# Following a nanobody through side-chain swaps against a Rhizobium DUF982 protein

The nanobody covers a patch of helices and an adjoining loop on a DUF982 domain-containing protein from Rhizobium. The helices mix nonpolar side chains with arginines, while the loop offers backbone groups and acidic residues.

Target (possibly one domain of the protein): MKWHRSGEFSPLMLVVNGPEKYKLVATLWEAANMLTACWPIDDGEEYLTAIRACRDALHGDVSAEDAREALIRAADEAGIPVITVVH

Starting nanobody: QVQLQESGGGLVQPGGSLRLSCAASGFAFSSYNMRWYRQAPGEEREFVAFIIRDTGFTNYADSVKGRFTISRDNGKNTLYLQMNSLKPEDTAVYFCVARGGRGGRSWGQGTQVTVSS

Structure prediction before any mutation:
């Protein structure tokens, strides 16, 4: 059974409402929603790059993991802590 | 100074359509990401739709996907929201929102949309 579909990536946990609130993001759609609906700053280069990466990944031009990495950079730019699975 | 003025709201029957406009001035409209939000009485403001400044990327709240379309005309400095298949739960004041550069979000005054039989 495929657990990974087009548009899925290795999950990220974003800290969105202080230390007690986490948002799990594991799909391009969830990433796009985070970036467009409630992102705290949207005047940064990494923010725009992340939106473009999500669009490109939805079109199949880059991987979902590439969009995931762009989201991590956008979160860092915005001061949003990201928790990734540590190896 | 960013100035935003919404228009096109009104009373409409369920299943009807409206087109909202947001006239922008006082800034380089084409350099701004634009959003629509709405607020029903006693509720928090709710995201409705987003359009990026330079690539035409759009996104929508789940509750309006397939029914609402955000668009912009940079030549006329105007943001639009086409609302089709309107439902009573779409009743709210609708705001256009601009953000770009270093500032926080700039809000319009809002336009009332009422969906009632």
């Amino acid at each position: 059974m495929k657990w990974h579909r087009s548009g899925e990536f290795s999950p990220l946990m974003l800290v969105v409402n202080g230390p007690e609130k986490y948002k799990l993001v594991a799909t391009l759609w969830e990433a796009a929603n985070m970036l467009t609906a409630c992102w705290p700053i949207d005047d940064g280069e990494e923010y725009l790059t992340a939106i473009r990466a999500c669009r490109d990944a939805l079109h199949g031009d880059v991987s979902a993991e590439d969009a995931r990495e762009a989201l991590i950079r956008a979160a860092d730019e915005a001061g949003i802590p990201v928790i990734t699975v540590v190896h | 100074q960013v100035q935003l003025q919404e228009s096109g709201g009104g009373l409409v029957q369920p299943g009807g359509s409206l087109r909202l406009s947001c006239a922008a001035s006082g800034f380089a409209f084409s350099s701004y990401n634009m959003r629509w939000y709405r607020q029903a009485p006693g509720e928090e403001r709710e995201f409705v739709a987003f359009i990026i400044r330079d690539t035409g990327f759009t996104n929508y709240a789940d509750s309006v996907k397939g029914r609402f379309t955000i668009s912009r005309d940079n030549g006329k400095n105007t943001l639009y929201l086409q609302m089709n298949s309107l439902k009573p739960e779409d009743t709210a004041v609708y705001f256009c929102v601009a953000r770009g550069g270093r500032g926080g979000r700039s809000w319009g005054q809002g336009t009332q949309v009422t969906v009632s039989s």

All structures and outcomes here are computed, with none measured. Numbering runs sequentially along each chain rather than by an antibody scheme. Swaps are always in the binder, and each step is compared with the template, meaning the best design so far.

Initially, binder F47, F50, I52 and F57 cover target T36, A37, I51 and R55 between them. Binder N33, R35 and R99 meet the loop around target D42, binder D54 pairs with target R52, and binder N59 hydrogen bonds to target N33 and T36.

## Step 1: I52G and F57Y

In the I52G/F57Y variant, predicted recognition of the target is poorer than in the template. Both CDR2 residues originally lie against target I51, with F57 also reaching target T36 and R55. Glycine removes a nonpolar side chain and tyrosine adds a hydroxyl, either of which could disturb that packing. The variant has no reliable pose to tell us which.

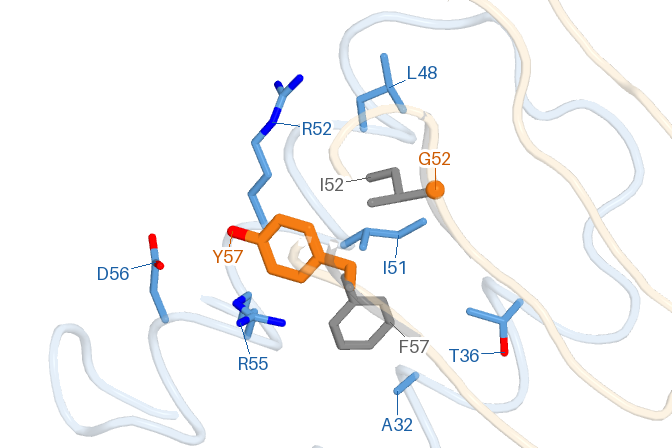
I52G and F57Y overlaid on the template's pose near target T36, I51 and R55, with old side chains gray, new ones orange and target residues blue. The close-ups each come from a single predicted structure, whose polar contacts are dashed; the description keeps to bonds found in a majority of the models.

## Step 2: F57W and R99L

When F57W and R99L are applied, contact with the target should weaken. Tryptophan may be too bulky for the spot F57 fills. In CDR3, leucine cannot reproduce R99's salt bridge to target D42 or its hydrogen bond to the target P40 backbone. The pose is uncertain, and neither swap can be singled out.

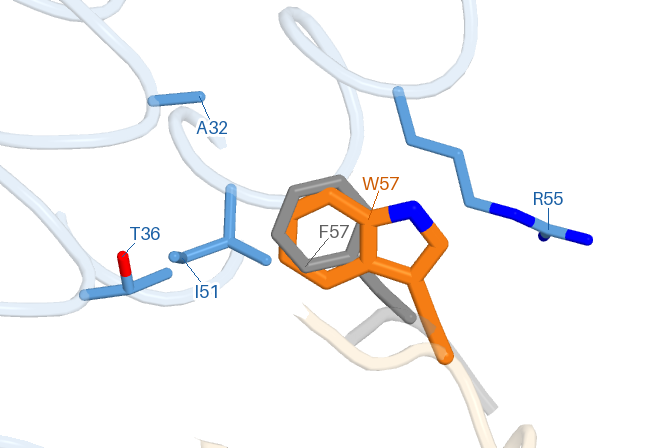
F57W beside target T36, I51 and R55.

## Step 3: I52L and G103N

Owing to I52L and G103N together, the modelled complex strengthens. Leucine rests on target I51 as isoleucine did, while CDR3 position 103 has no consistent contact before or after. Binder R53 gains packing on target L48, and binder R99 loses its salt bridge to target D42. A better CDR2 fit is plausible, though the contacts don't settle it. Both swaps enter the template.

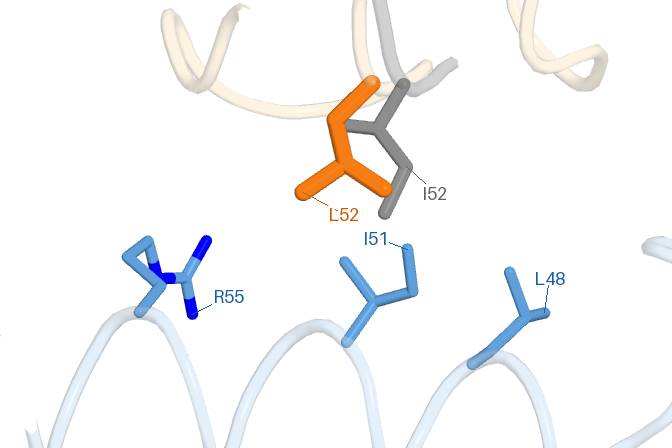
I52L beside target L48, I51 and R55.

## Step 4: D54W and G101I

With D54W and G101I, the binder likely ranks far below the template. Tryptophan replaces the CDR2 salt bridge to target R52 with a large neutral ring. Isoleucine adds bulk and restricts the CDR3 backbone where glycine only grazed target P40 and I41. No dependable pose emerges, so both remain suspects.

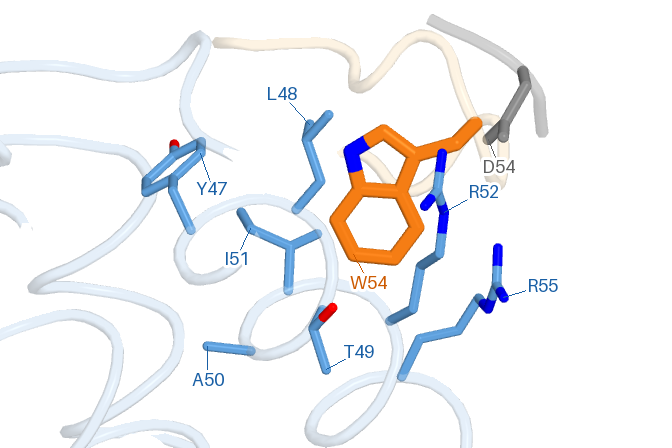
D54W overlaid on the template's pose near target L48, I51 and R52.

## Step 5: F50Y and R53W

Basically, F50Y with R53W pushes predicted binding sharply downward. Binder F50 sits on target T36 and I51, where an added hydroxyl may lack room or a partner. Binder R53 lies against target L48, close to the like charge of target R52. Tryptophan removes that repulsion but brings considerable bulk. The model cannot place this variant with confidence.

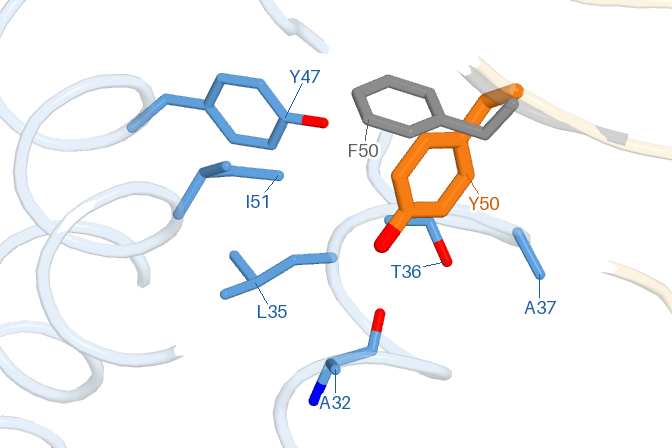
F50Y overlaid on the template's pose near target T36, Y47 and I51.

## Step 6: F50P and R105T

Here we have F50P and R105T. The predicted call: greatly reduced binding, with no trustworthy pose. Proline takes away the aromatic ring covering target T36 and I51 and may distort the binder's strand. CDR3 residue R105 only brushed target W39, so position 50 is the likelier cause.

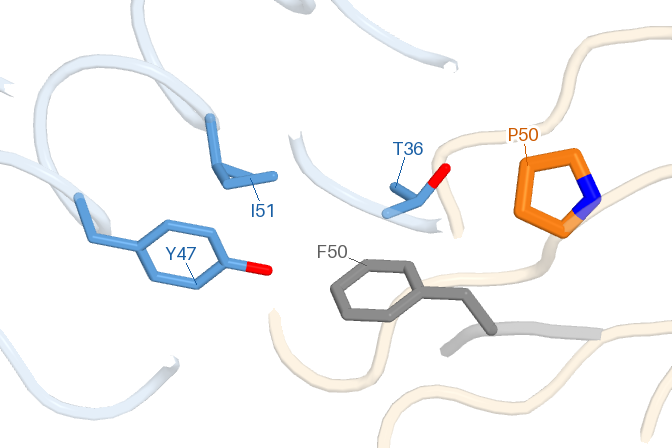
F50P beside target T36, Y47 and I51.

## Step 7: R35K and F50S

In the R35K/F50S variant, computed recognition is much poorer than in the template, and the pose is unresolved. In CDR1, R35 forms a salt bridge to target D42 and hydrogen bonds to target Y47 and the target T36 backbone. Lysine keeps the charge but lacks arginine's broad array of donors. Serine, meanwhile, is too small to replace F50 over target T36 and I51.

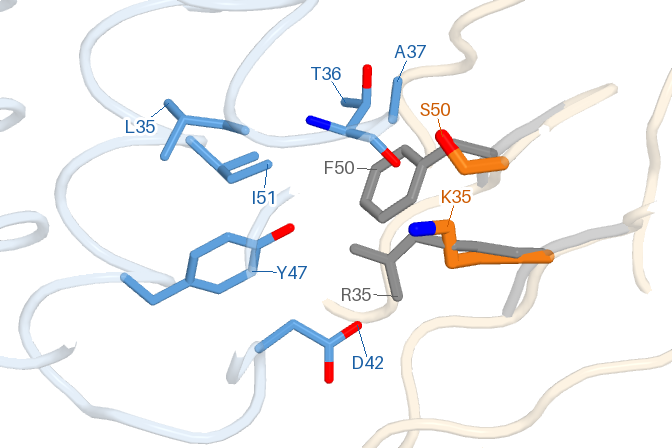
R35K and F50S overlaid on the template's pose near target T36, D42, Y47 and I51.

## Step 8: T55A and N59R

When T55A and N59R are applied, contact with the target should weaken considerably. In CDR2, alanine gives up T55's hydrogen bond to target R55. Arginine puts a long, charged chain where compact N59 bonded to target N33 and T36, and it may fit that uncharged spot badly. Without a credible pose, this remains a guess.

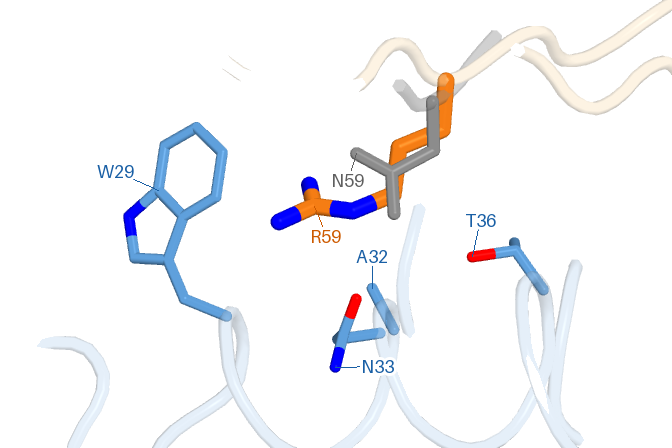
N59R beside target W29, A32, N33 and T36.

## Step 9: N33S and L52E

Owing to N33S and L52E, the modelled complex weakens greatly and has no settled pose. Serine may be too short to keep binder N33's hydrogen bond to the target D42 backbone. Glutamate puts a charge where leucine covered target I51, and burying charge against hydrocarbon is usually costly.

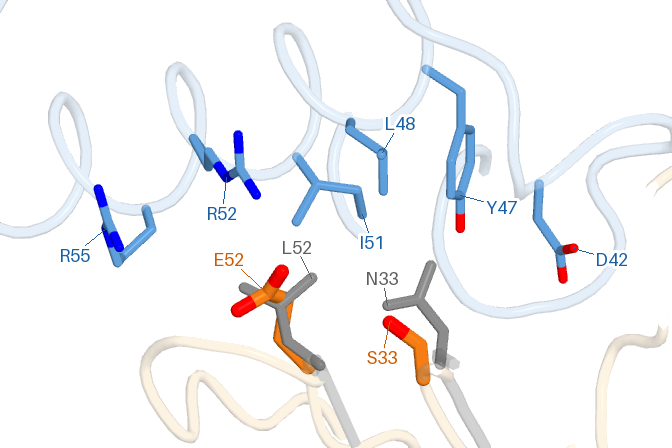
L52E and N33S near target D42, I51 and R52.

## Step 10: T55G and N59F

With T55G and N59F, the binder likely ranks far above the template. Phenylalanine trades N59's hydrogen bonds for packing across target W29, A32, N33 and T36. Glycine gives up T55's contacts with target R55 but may let CDR2 turn more easily. Binder N33 also engages target D42 more fully and binder R99 packs on target P40, while binder R53's packing on target L48 drops out.

The wider coverage by F59 is the natural explanation, though neither swap is tested alone. Both are carried forward.

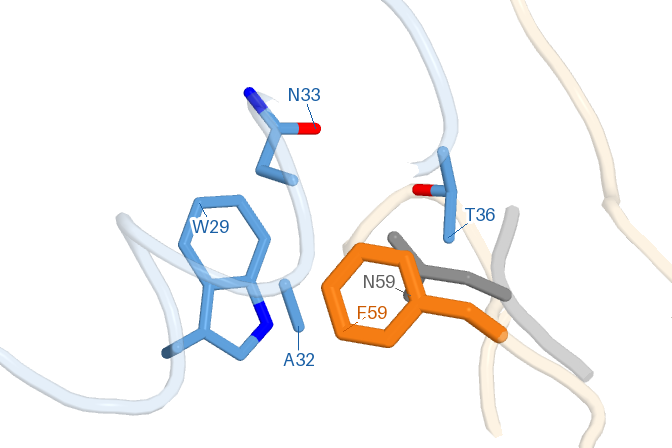
N59F beside target W29, A32, N33 and T36.

## Step 11: R99G

Basically, R99G pushes predicted binding upward. Arginine was hydrogen bonding to the backbone of target W39 and P40 and packing on target P40 and D42, whereas glycine hardly reaches target D42. Binder R105 now bonds to the target W39 backbone.

This single swap shows that a residue with several contacts can still be worth replacing. Perhaps the arginine crowded CDR3, or glycine lets the loop settle more comfortably. G99 joins the template.

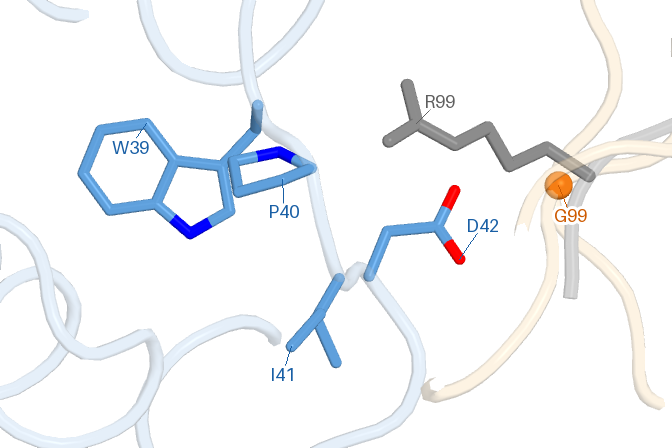
R99G beside target W39, P40, I41 and D42.

## Step 12: L52G and D54S

This step combines L52G and D54S. The predicted call: much reduced binding. Binder position 52 stops packing on target I51, position 54 loses its salt bridge to target R52, and neither replacement finds a lasting contact. Binder R53 no longer sits near target R52, but any relief from repulsion seems too small to offset the losses.

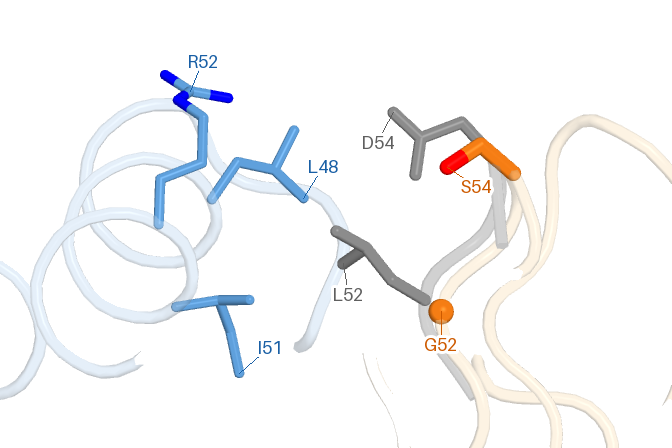
L52G and D54S beside target L48, I51 and R52.

## Step 13: R35Y and F50H

In the R35Y/F50H variant, predicted recognition is far poorer than in the template. Tyrosine packs on target T36 and hydrogen bonds to target D42, but loses arginine's salt bridge and its bond to the target T36 backbone. Histidine still touches target T36 but no longer covers target I51. Both stay in the interface, apparently with less suitable chemistry.

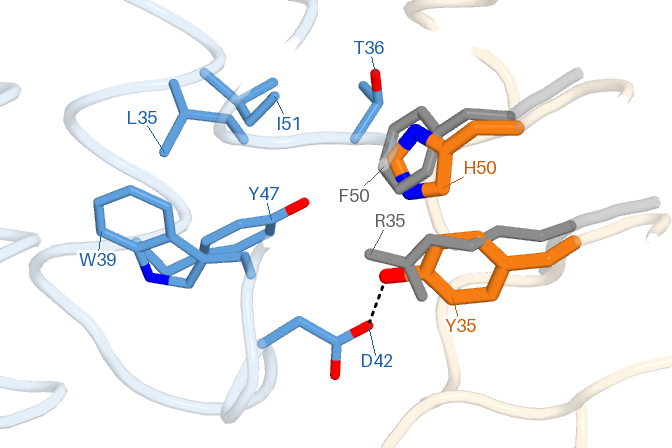
R35Y and F50H beside target T36, D42, Y47 and I51.

## Step 14: D54R

When D54R is applied, contact with the target should weaken. The salt bridge to target R52 disappears, the new arginine finds no stable partner, and binder R53 no longer lies near target R52. A likely reading is that adding positive charge to this edge of CDR2 suits the target's arginine poorly.

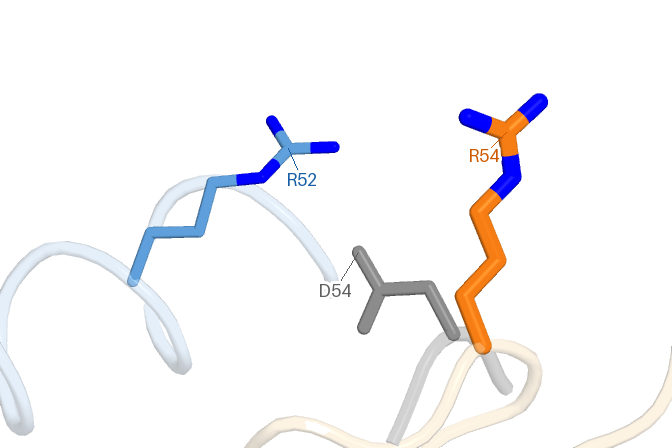
D54R beside target R52.

## Step 15: R53H and G104V

Owing to R53H and G104V together, the modelled complex strengthens. Binder R53 lay on target L48 with its charge near target R52. Histidine, usually neutral, hydrogen bonds to that arginine instead, although binder D54's salt bridge to it is lost.

Position 104 has no regular target contact as glycine or valine, yet the CDR3 contacts shift. Binder R102 and N103 gain bonds to the backbone of target P40 and D42 respectively, while binder R105 lets go of target W39. Binder R35 also regains its bond to target Y47. Reduced repulsion, a reshaped loop or both could explain the gain, and the template keeps both swaps.

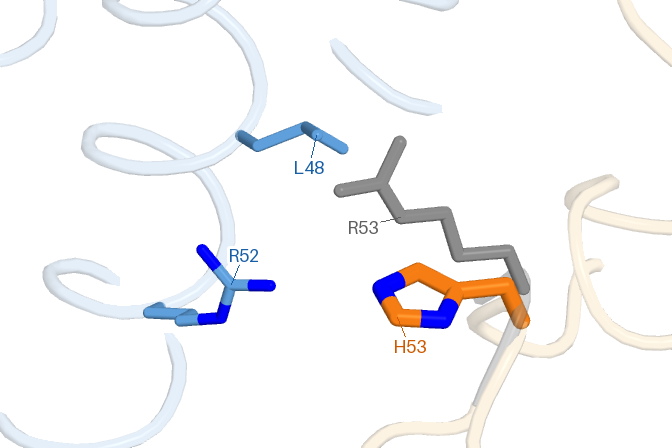
R53H beside target L48 and R52.

## Step 16: H53Y and G100E

With H53Y and G100E, the binder likely ranks below the template. Tyrosine exchanges the hydrogen bond to target R52 for packing on target L48. Glutamate makes no consistent contact where CDR3's G100 skimmed target I41 and D42, and it may be repelled by the acidic loop. Binder R102 and N103 lose their previous bonds, and new ones from binder N103 to target P40 and binder R105 to target W39 apparently don't compensate.

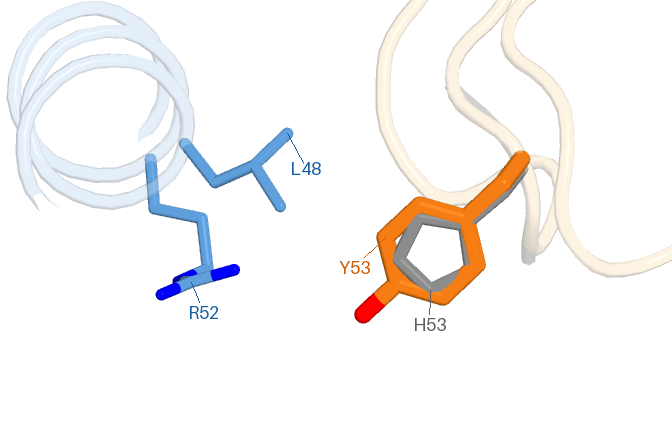
H53Y beside target L48 and R52.

## Step 17: F50S

Basically, F50S pushes predicted binding steeply downward, leaving no convincing pose. With no second swap, the loss belongs to position 50. Removing the ring probably leaves a gap over target T36 and I51. It also means F50S could account for step 7, which therefore says little about R35K.

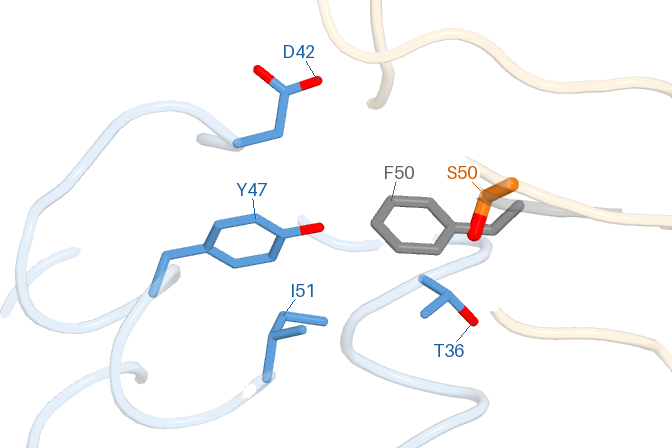
F50S beside target T36, Y47 and I51.

## Step 18: N33G and F57L

Now take N33G and F57L. The predicted call: strongly reduced binding, with the pose in doubt. Glycine removes the CDR1 side chain that bonds to both the backbone and side chain of target D42. Leucine stays nonpolar but offers less surface than F57 spreads over target I51, R55 and L58. Either loss could matter.

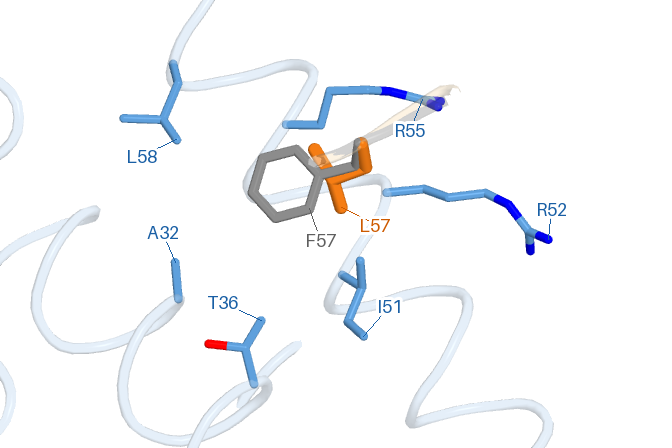
F57L overlaid on the template's pose near target I51, R55 and L58.

## Step 19: F59W and G99Q

In the F59W/G99Q variant, computed recognition is poorer than in the template. Tryptophan keeps packing on target W29, A32 and T36, reaches target L58 and hydrogen bonds to target N33. Glutamine bonds to the target P40 backbone and packs on target D42, much as R99 once did.

Elsewhere, binder R102 switches from target P40 to target A78, binder N103 loses its bond to target D42, and binder D62 leaves target W29. The larger side chains may gain their contacts by displacing others, though their effects can't be separated.

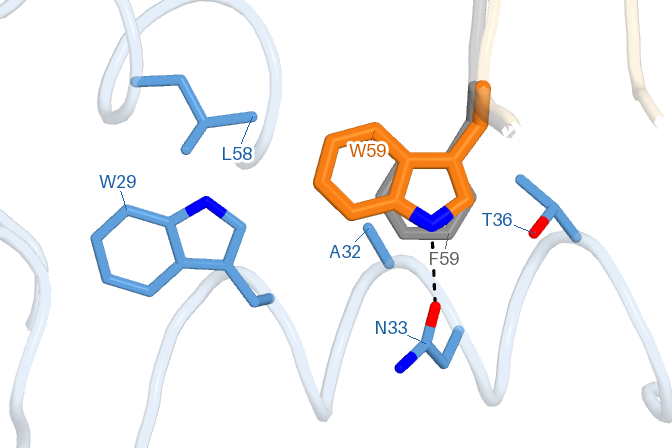
F59W beside target W29, A32, N33, T36 and L58.

## What this target wants from a binder

The best design is the template from step 15, carrying I52L, R53H, T55G, N59F, R99G, G103N and G104V. It is predicted to bind far better than the start, with a confidently modelled interface.

Final nanobody: QVQLQESGGGLVQPGGSLRLSCAASGFAFSSYNMRWYRQAPGEEREFVAFILHDGGFTFYADSVKGRFTISRDNGKNTLYLQMNSLKPEDTAVYFCVAGGGRNVRSWGQGTQVTVSS

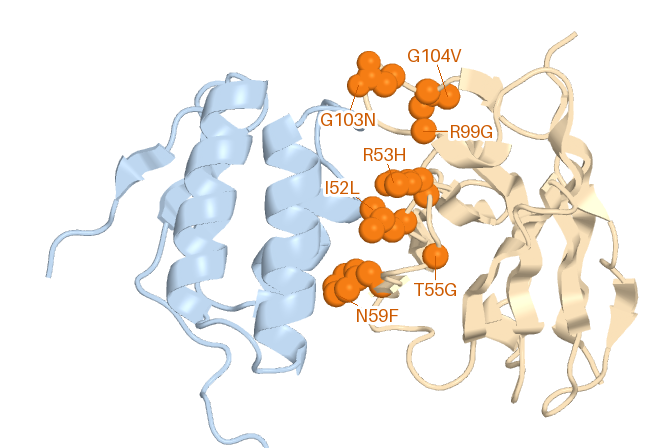
The whole final complex, with the target pale blue, the binder pale orange and side chains that differ from the start as orange spheres.

On the helices, the predictions favor a spread of phenylalanines. Binder F50 covers target T36 and I51 and has the most direct support. Binder F57 covers target I51, R55 and L58, and binder F59 covers target W29, A32, N33 and T36. Leucine suits binder position 52, while framework residues F47, Y37 and D62 add contacts whose importance is untested.

At the target loop, the predictions favor polar partners: binder N33 and R35 for D42, with binder R102 and N103 bonding to the target backbone. Glycine is preferred at binder position 99, plausibly to give CDR3 room. Near the target's arginines, the favored design has a hydrogen-bonding histidine at binder position 53, an aspartate at 54 and a glycine at 55, with binder G56's backbone bonding to target R55.

The clearest things to avoid, going by the single-swap predictions, are serine in place of binder F50 and arginine at binder position 54 or 99. The paired swaps, less decisively, argue against glycine or glutamate at binder position 52 and against replacing binder N33, R35 or F57.